User: The target is a RidA family protein from an unclassified Streptomyces.

Target sequence: MSGVRRISTGAPWEEAFGYSRAVELPNGLVLVAGCTSVINGEIAAGDPYEQTVNSFNVAFAALEQLGLGRDDVVRTRMYITHARDVDDVGRAHKELFDSVRPAASMIIVSGFVDPSLVVEVEVEAYREASES

Starting binder: GMTKKQKKIEAYIHYVVEYYDYPEQDVIEETFERFSASDAYLNDFIEKYGLENFDEAKAAMYEFIRRTVRRLRREKAAR

Co-folded model of the target and the binder:
Amino acid sequence: MSGVRRISTGAPWEEAFGYSRAVELPNGLVLVAGCTSVINGEIAAGDPYEQTVNSFNVAFAALEQLGLGRDDVVRTRMYITHARDVDDVGRAHKELFDSVRPAASMIIVSGFVDPSLVVEVEVEAYREASES
Amino acid sequence: GMTKKQKKIEAYIHYVVEYYDYPEQDVIEETFERFSASDAYLNDFIEKYGLENFDEAKAAMYEFIRRTVRRLRREKAAR
């Protein structure tokens, strides 16, 4: 527990279910909780491409609170509710991460907490130790 | 007008109708199965229309979905 930093956004789910938006371990590993298409506290129910971009932007905002960003992401997971959406979600991921190339998974699931959501994402990031 | 949850149902239907060529009845049935699984969405229909139970809410939701699918398909065909 010593040295673990936790990020909260004040979202009701964090309090209701007892979790953090992100945690940073002493070794520099950062885990970001699942993110969905939320803009200004509201679900932005768009097509799978749009929801993927919005969801990763929520994850990036959490990393920003830790002084990290897209370039620090080493793992992504994309959960989708329908196989038909693989190409649109994959296209969004490529546009966001082609210069980073994290380890990635795409997984089909039965659904999310709100049925208008068609994608949820998780990211893991890594803070390299400073040599200077 | 539509509630926030009804707008989310509409947004889901819009993407399915816009990007895929499923038969109309299949879109209606899949959308209903997806959203009627959520008590929060059924409660939204209860509150909006002054309904008494989930059976009434499901009927109202089904009709809302049917009309929305038909409207969005007509709008797409007109383009």

All structures and effects on binding here are model predictions, with nothing measured in an assay.

The first step is Y to H at position 20. This binder loop tyrosine rests against the target's R84 and hydrogen-bonds to its backbone and to D85. What happens?

Expert: Predicted binding is reduced. H20 keeps the D85 bond and still lies against R84, but loses the backbone bond, probably because histidine is shorter. The binder's Y12 and Y15 also lose their bonds to R84.

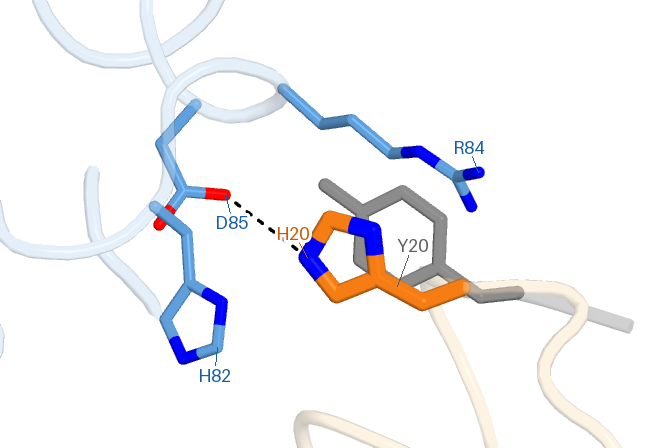
Y to H at position 20 near the target's H82, R84 and D85, with the old side chain gray, the new one orange and target residues blue. In every panel, a dashed line is a polar contact in that particular model; some don't hold up in repeat predictions, and the text doesn't count them.

User: What about Y to H at position 41, in helix 3? The tyrosine covers the target's D114 and P115 and hydrogen-bonds to D114.

Expert: This is predicted to be very harmful. H41 reaches only P115, and the binder's K8 loses its salt bridge to D114. Tyrosine's long ring and hydroxyl seem to secure this target loop.

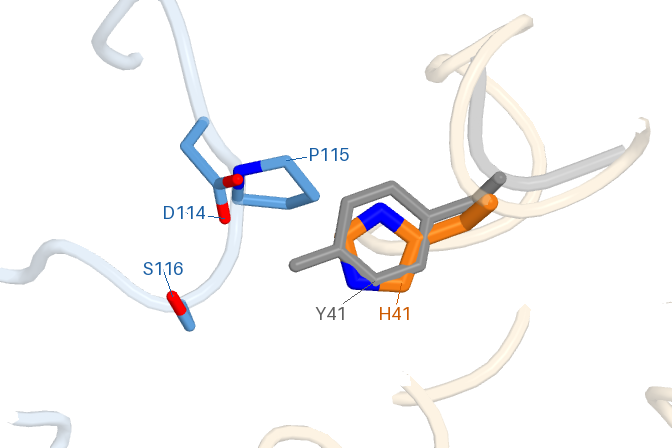
Y to H at position 41, with the target's D114, P115 and S116.

User: Next come K to L at position 8 and T to V at position 31. K8, in helix 1, lies against the target's I43, A45 and S116 and forms a salt bridge with D114. T31, in helix 2, has no lasting target contact.

Expert: Predicted binding is improved, and this becomes the working design. L8 gives up the salt bridge but keeps the other contacts, V31 stays off the target, and the binder's E30 gains a salt bridge to the target's R84. Leucine may suit the nonpolar I43 and A45, though neither substitution can be credited alone.

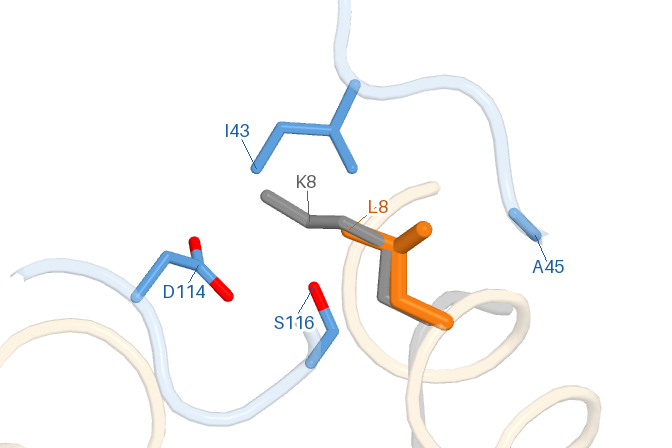
K to L at position 8, with the target's I43, A45, D114 and S116.

User: On that design, how do V to Y at position 16 and A to R at position 78 fare? V16 only grazes the target's R84, and A78, in helix 4, makes no steady contact.

Expert: The result is expected to be a much weaker binder. R78 finds no partner. Y16 settles against R84, while the binder's Y12 and Y15 lose their bonds to it. The added ring may crowd them, although the two substitutions are not separated.

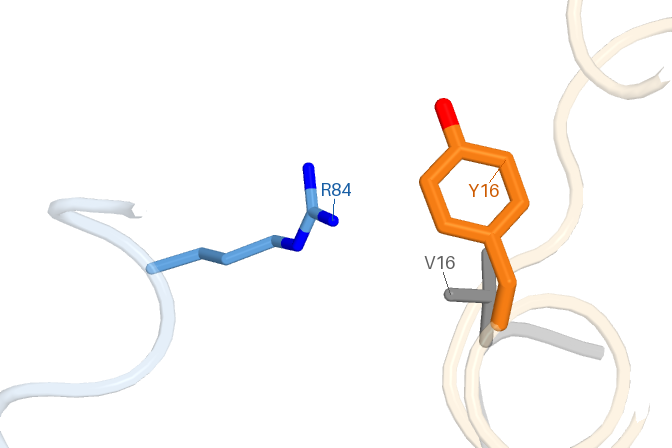
V to Y at position 16, with the target's R84.

User: And L to N at position 8 with Y to L at position 41? L8 meets the target's I43, A45 and S116, while Y41 holds D114 and P115.

Expert: Predicted binding is far weaker. N8 retains only A45, and L41 only P115. Asparagine offers little nonpolar surface and leucine has no hydroxyl for D114, so either could be responsible.

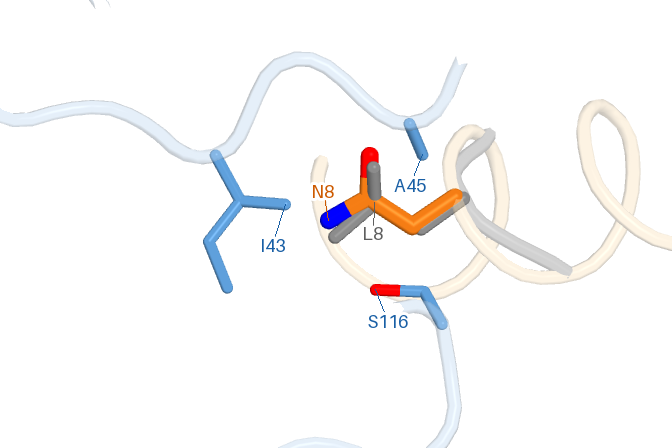
L to N at position 8, with the target's I43, A45 and S116.

User: Does E to D at position 30 matter? That helix 2 glutamate forms the salt bridge with the target's R84.

Expert: It is expected to hurt. D30 hardly reaches R84, and the binder's Y15 loses its bond there too. The charge is the same, so the shorter side chain is the likely cause.

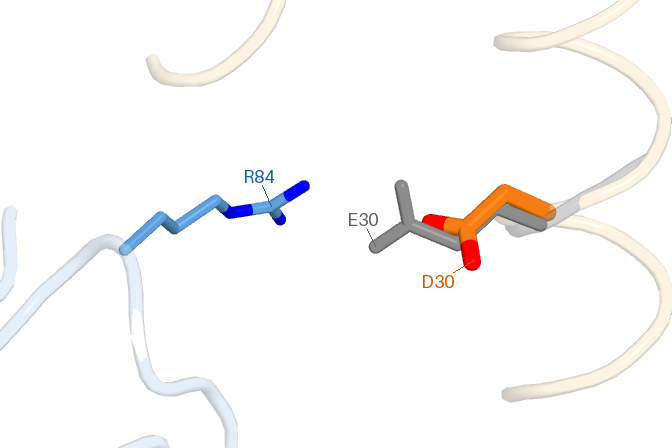
E to D at position 30, with the target's R84.

User: Take Y to W at position 12 with R to Q at position 34. Y12, in helix 1, hydrogen-bonds to the target's R84 and touches V118. R34, in helix 2, bonds to T81 and the backbones of P115 and L117, and leans on P115.

Expert: Together they reduce predicted binding. W12 lies against the target's P48, H82 and V118 without bonding to R84, and Q34 keeps only the P115 backbone bond. The extra ring contact apparently cannot make up for the lost hydrogen bonds.

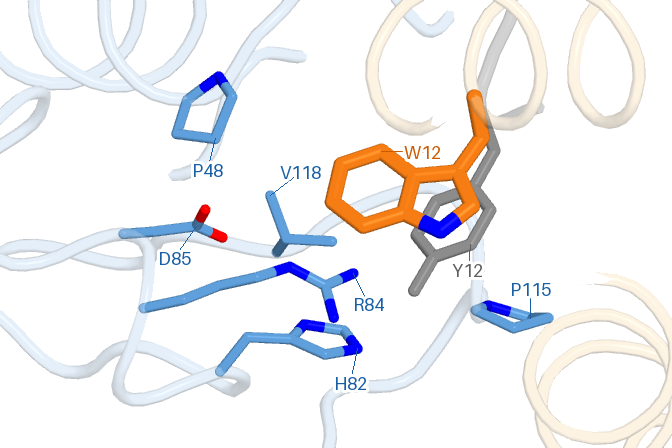
Y to W at position 12, with target residues including P48, H82, R84 and V118.

User: What of R to S at position 34 with F to V at position 35? R34 bonds to the target's T81, P115 and L117, and F35 sits against P115 and S116.

Expert: The pair is predicted to be very harmful. Both new residues merely brush P115, and the binder's Y12 loses its hold on the target's R84 and V118. The smaller side chains probably leave the P115 loop poorly supported.

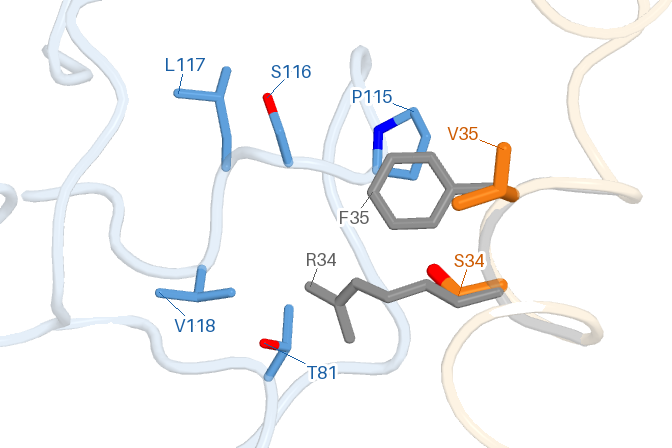
R to S at position 34 and F to V at position 35, with target residues including T81, P115, S116 and L117.

User: Suppose Y to Q at position 12 comes with R to Y at position 34. Y12 contacts the target's R84 and V118, and R34 links T81 with the P115 loop.

Expert: Predicted binding drops sharply. Q12 makes only glancing contacts, and Y34 rests on P115 without hydrogen bonds. A lone hydroxyl probably cannot replace arginine's branched set of donors, though losing the ring at 12 may matter too.

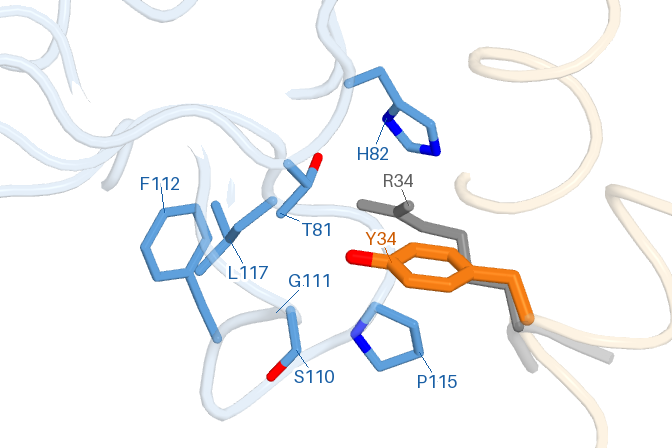
R to Y at position 34, with target residues including T81, H82, P115 and L117.

User: How about Y to R at position 15? This helix 1 tyrosine nestles among the target's D47, P48 and V118 and hydrogen-bonds to R84 and D85.

Expert: That is expected to hurt badly. R15 still touches D47 and P48 but loses V118 and the hydrogen bonds. Despite the nearby aspartates, the site seems to favor a ring with a hydroxyl, and R84 may repel another positive charge.

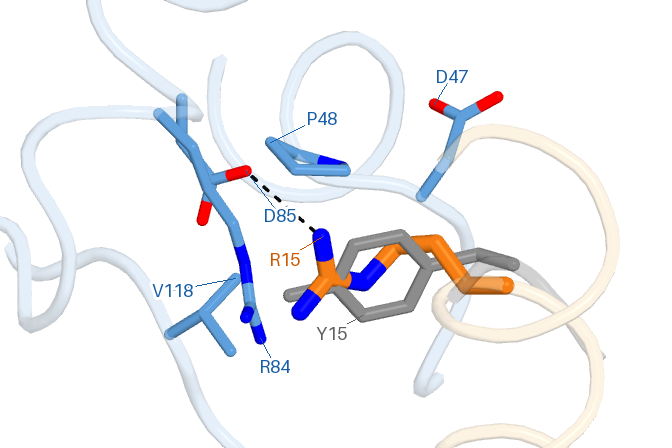
Y to R at position 15, with the target's D47, P48, R84, D85 and V118.

User: What does L to V at position 8 do, where leucine lies against the target's I43, A45 and S116?

Expert: It makes predicted binding much weaker. V8 only skims those residues. Valine is also nonpolar, so the spot appears to need leucine's reach as well.

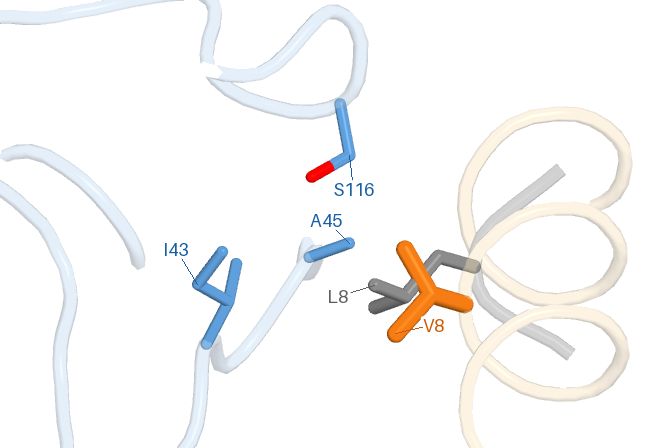
L to V at position 8, with the target's I43, A45 and S116.

User: And L to Q at position 8, replacing the same leucine contacts?

Expert: Predicted binding is reduced, though less than with valine. Q8 keeps the target's A45 and S116 but loses I43. Its length plausibly preserves some contact, while its polar tip suits isoleucine poorly.

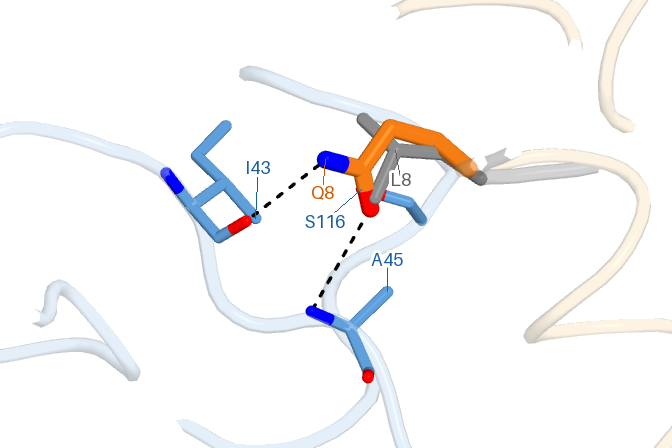
L to Q at position 8, with the target's I43, A45 and S116.

User: Consider L to M at position 8 with Y to N at position 41. The old residues touch the target's I43, A45 and S116, and its D114 and P115, respectively.

Expert: A far weaker binder is expected. No reliable bound arrangement emerges, so contacts cannot explain it. Losing Y41 is a reasonable suspect given the earlier histidine result, but methionine's share is unknown.

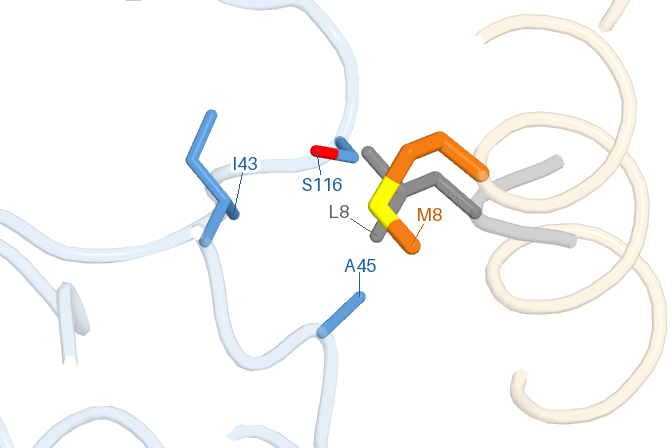
L to M at position 8, with the target's I43, A45 and S116.

User: What about L to T at position 8 with R to Y at position 34? L8 covers the target's I43 patch, and R34 bonds to T81 and the P115 loop.

Expert: Predicted binding is greatly reduced, and the binder cannot be placed with confidence. A short residue at 8 and the loss of arginine's donors could both contribute, but there are no dependable contacts to check.

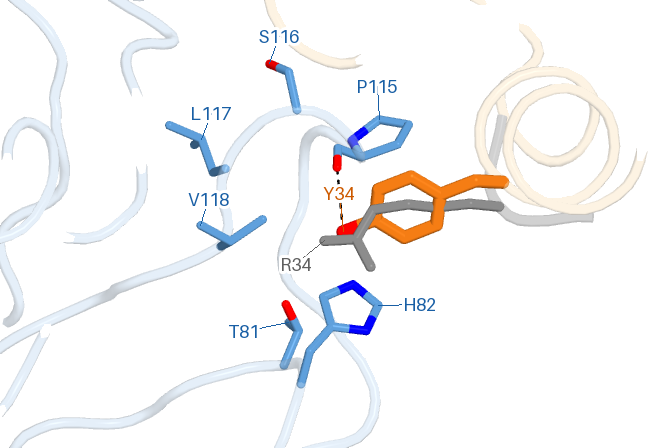
R to Y at position 34, with target residues including T81, P115 and L117.

User: How does Y to H at position 19 fare? This helix 1 tyrosine has only faint contact with the target's D47.

Expert: It is predicted to be helpful and joins the working design. H19 sits against D47 and hydrogen-bonds to both D47 and the target's D88. The compact ring, with a nitrogen on each side, seems well suited to bridging these aspartates.

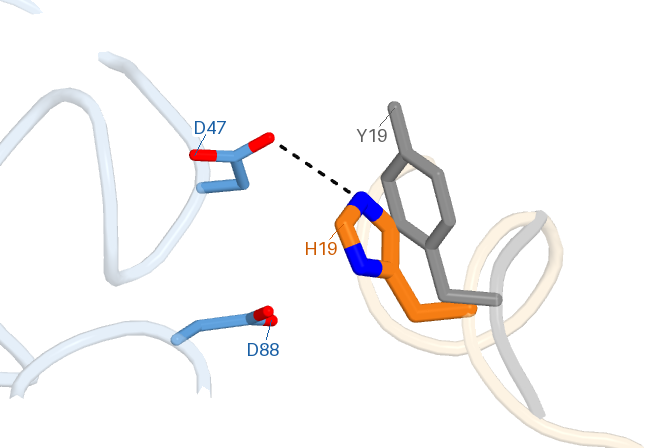
Y to H at position 19, with the target's D47 and D88.

User: From there, what about R to E at position 34? The arginine still bonds to the target's T81 and the P115 and L117 backbones.

Expert: Predicted binding is much weaker. E34 trades those bonds for one to the target's H82, and the binder's L8 and Y15 lose contacts too. Glutamate cannot donate hydrogen bonds to backbone carbonyls, which likely explains the loss.

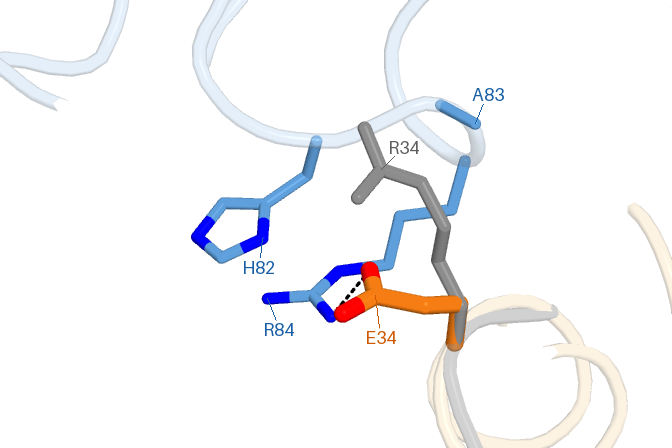
R to E at position 34, with the old binder laid onto the new pose beside the target's H82, A83 and R84.

User: Next are V to I at position 16 and E to K at position 30. V16 grazes the target's R84, and E30 pairs with its charge.

Expert: They are expected to hurt severely. I16 just brushes the target's H82, K30 has no stable partner, and the binder's Y12 and Y15 lose their R84 bonds. Reversing the charge beside R84 is a plausible cause, though isoleucine may contribute.

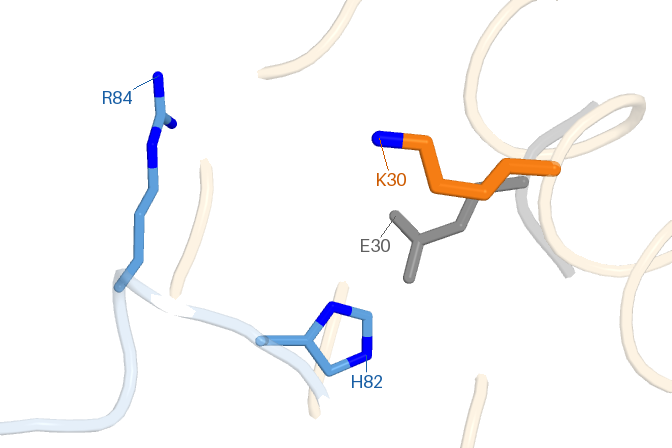
E to K at position 30, with the target's H82 and R84.

User: And L to F at position 8 with Y to M at position 41? L8 meets the target's I43, A45 and S116, and Y41 grips D114 and P115.

Expert: This is predicted to be very harmful, and no trustworthy pose remains to explain why. Methionine lacks the hydroxyl that bonded to D114, so the result says little about phenylalanine itself.

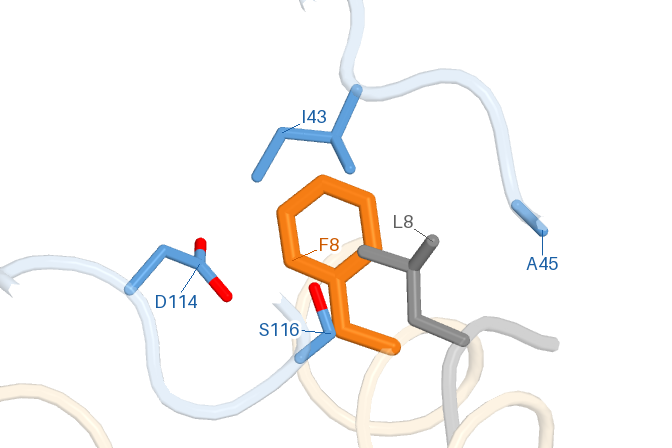
L to F at position 8, with the target's I43, A45, D114 and S116.

User: What happens with L to A at position 8, again against the target's I43, A45 and S116?

Expert: Predicted binding falls steeply. A8 loses I43 and scarcely meets A45 or S116, while the binder's Y15 loses its bonds to the target's R84 and D85. As with valine, the side chain is probably too short.

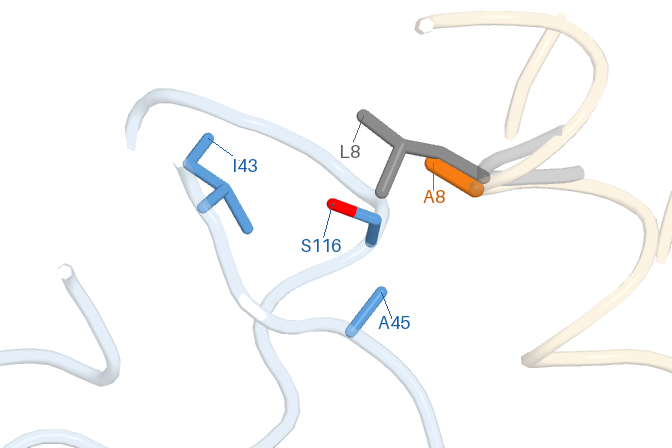
L to A at position 8, with the target's I43, A45 and S116.

User: Which design is best overall?

Expert: The working design with K to L at position 8, T to V at position 31 and Y to H at position 19. Its predicted binding is much stronger than the start's, and its interface is modelled with confidence.

Final sequence: GMTKKQKLIEAYIHYVVEHYDYPEQDVIEEVFERFSASDAYLNDFIEKYGLENFDEAKAAMYEFIRRTVRRLRREKAAR

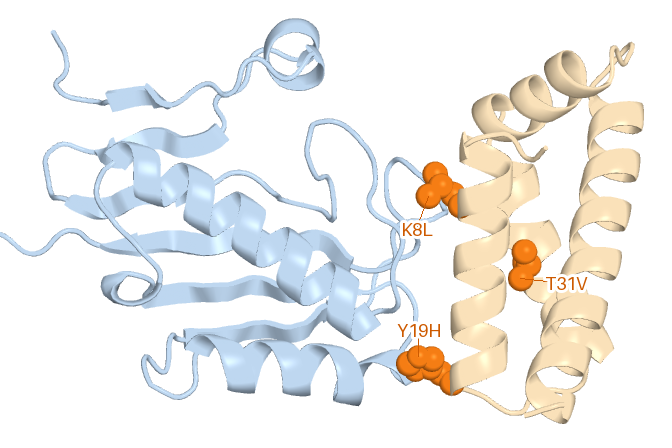
The whole final complex, with the target pale blue, the binder pale orange and the side chains that differ from the start as orange spheres.

User: What does this target want from a binder?

Expert: Around the target's R84 and D85, the predictions favor tyrosines at binder positions 12, 15 and 20, combining ring contact with hydrogen bonds, and a glutamate at 30 long enough to reach R84. Histidine at 19 suits the target's D47 and D88.

On the target's D114 to L117 loop, they favor arginine at 34 for backbone bonds and tyrosine at 41 for D114 and P115, with phenylalanine at 35 alongside. Against the target's I43 and A45, they favor leucine at 8, which is nonpolar and has enough reach. The evidence for positions 12 and 35 comes only from paired substitutions.

The predictions argue against short residues or glutamine at 8, a shorter acid at 30, a negative charge at 34 and, less certainly, extra bulk at 16. They also disfavor replacing a tyrosine that already makes hydrogen bonds: histidine is expected to help at 19, where tyrosine contributes little, but to hurt at 20 and 41.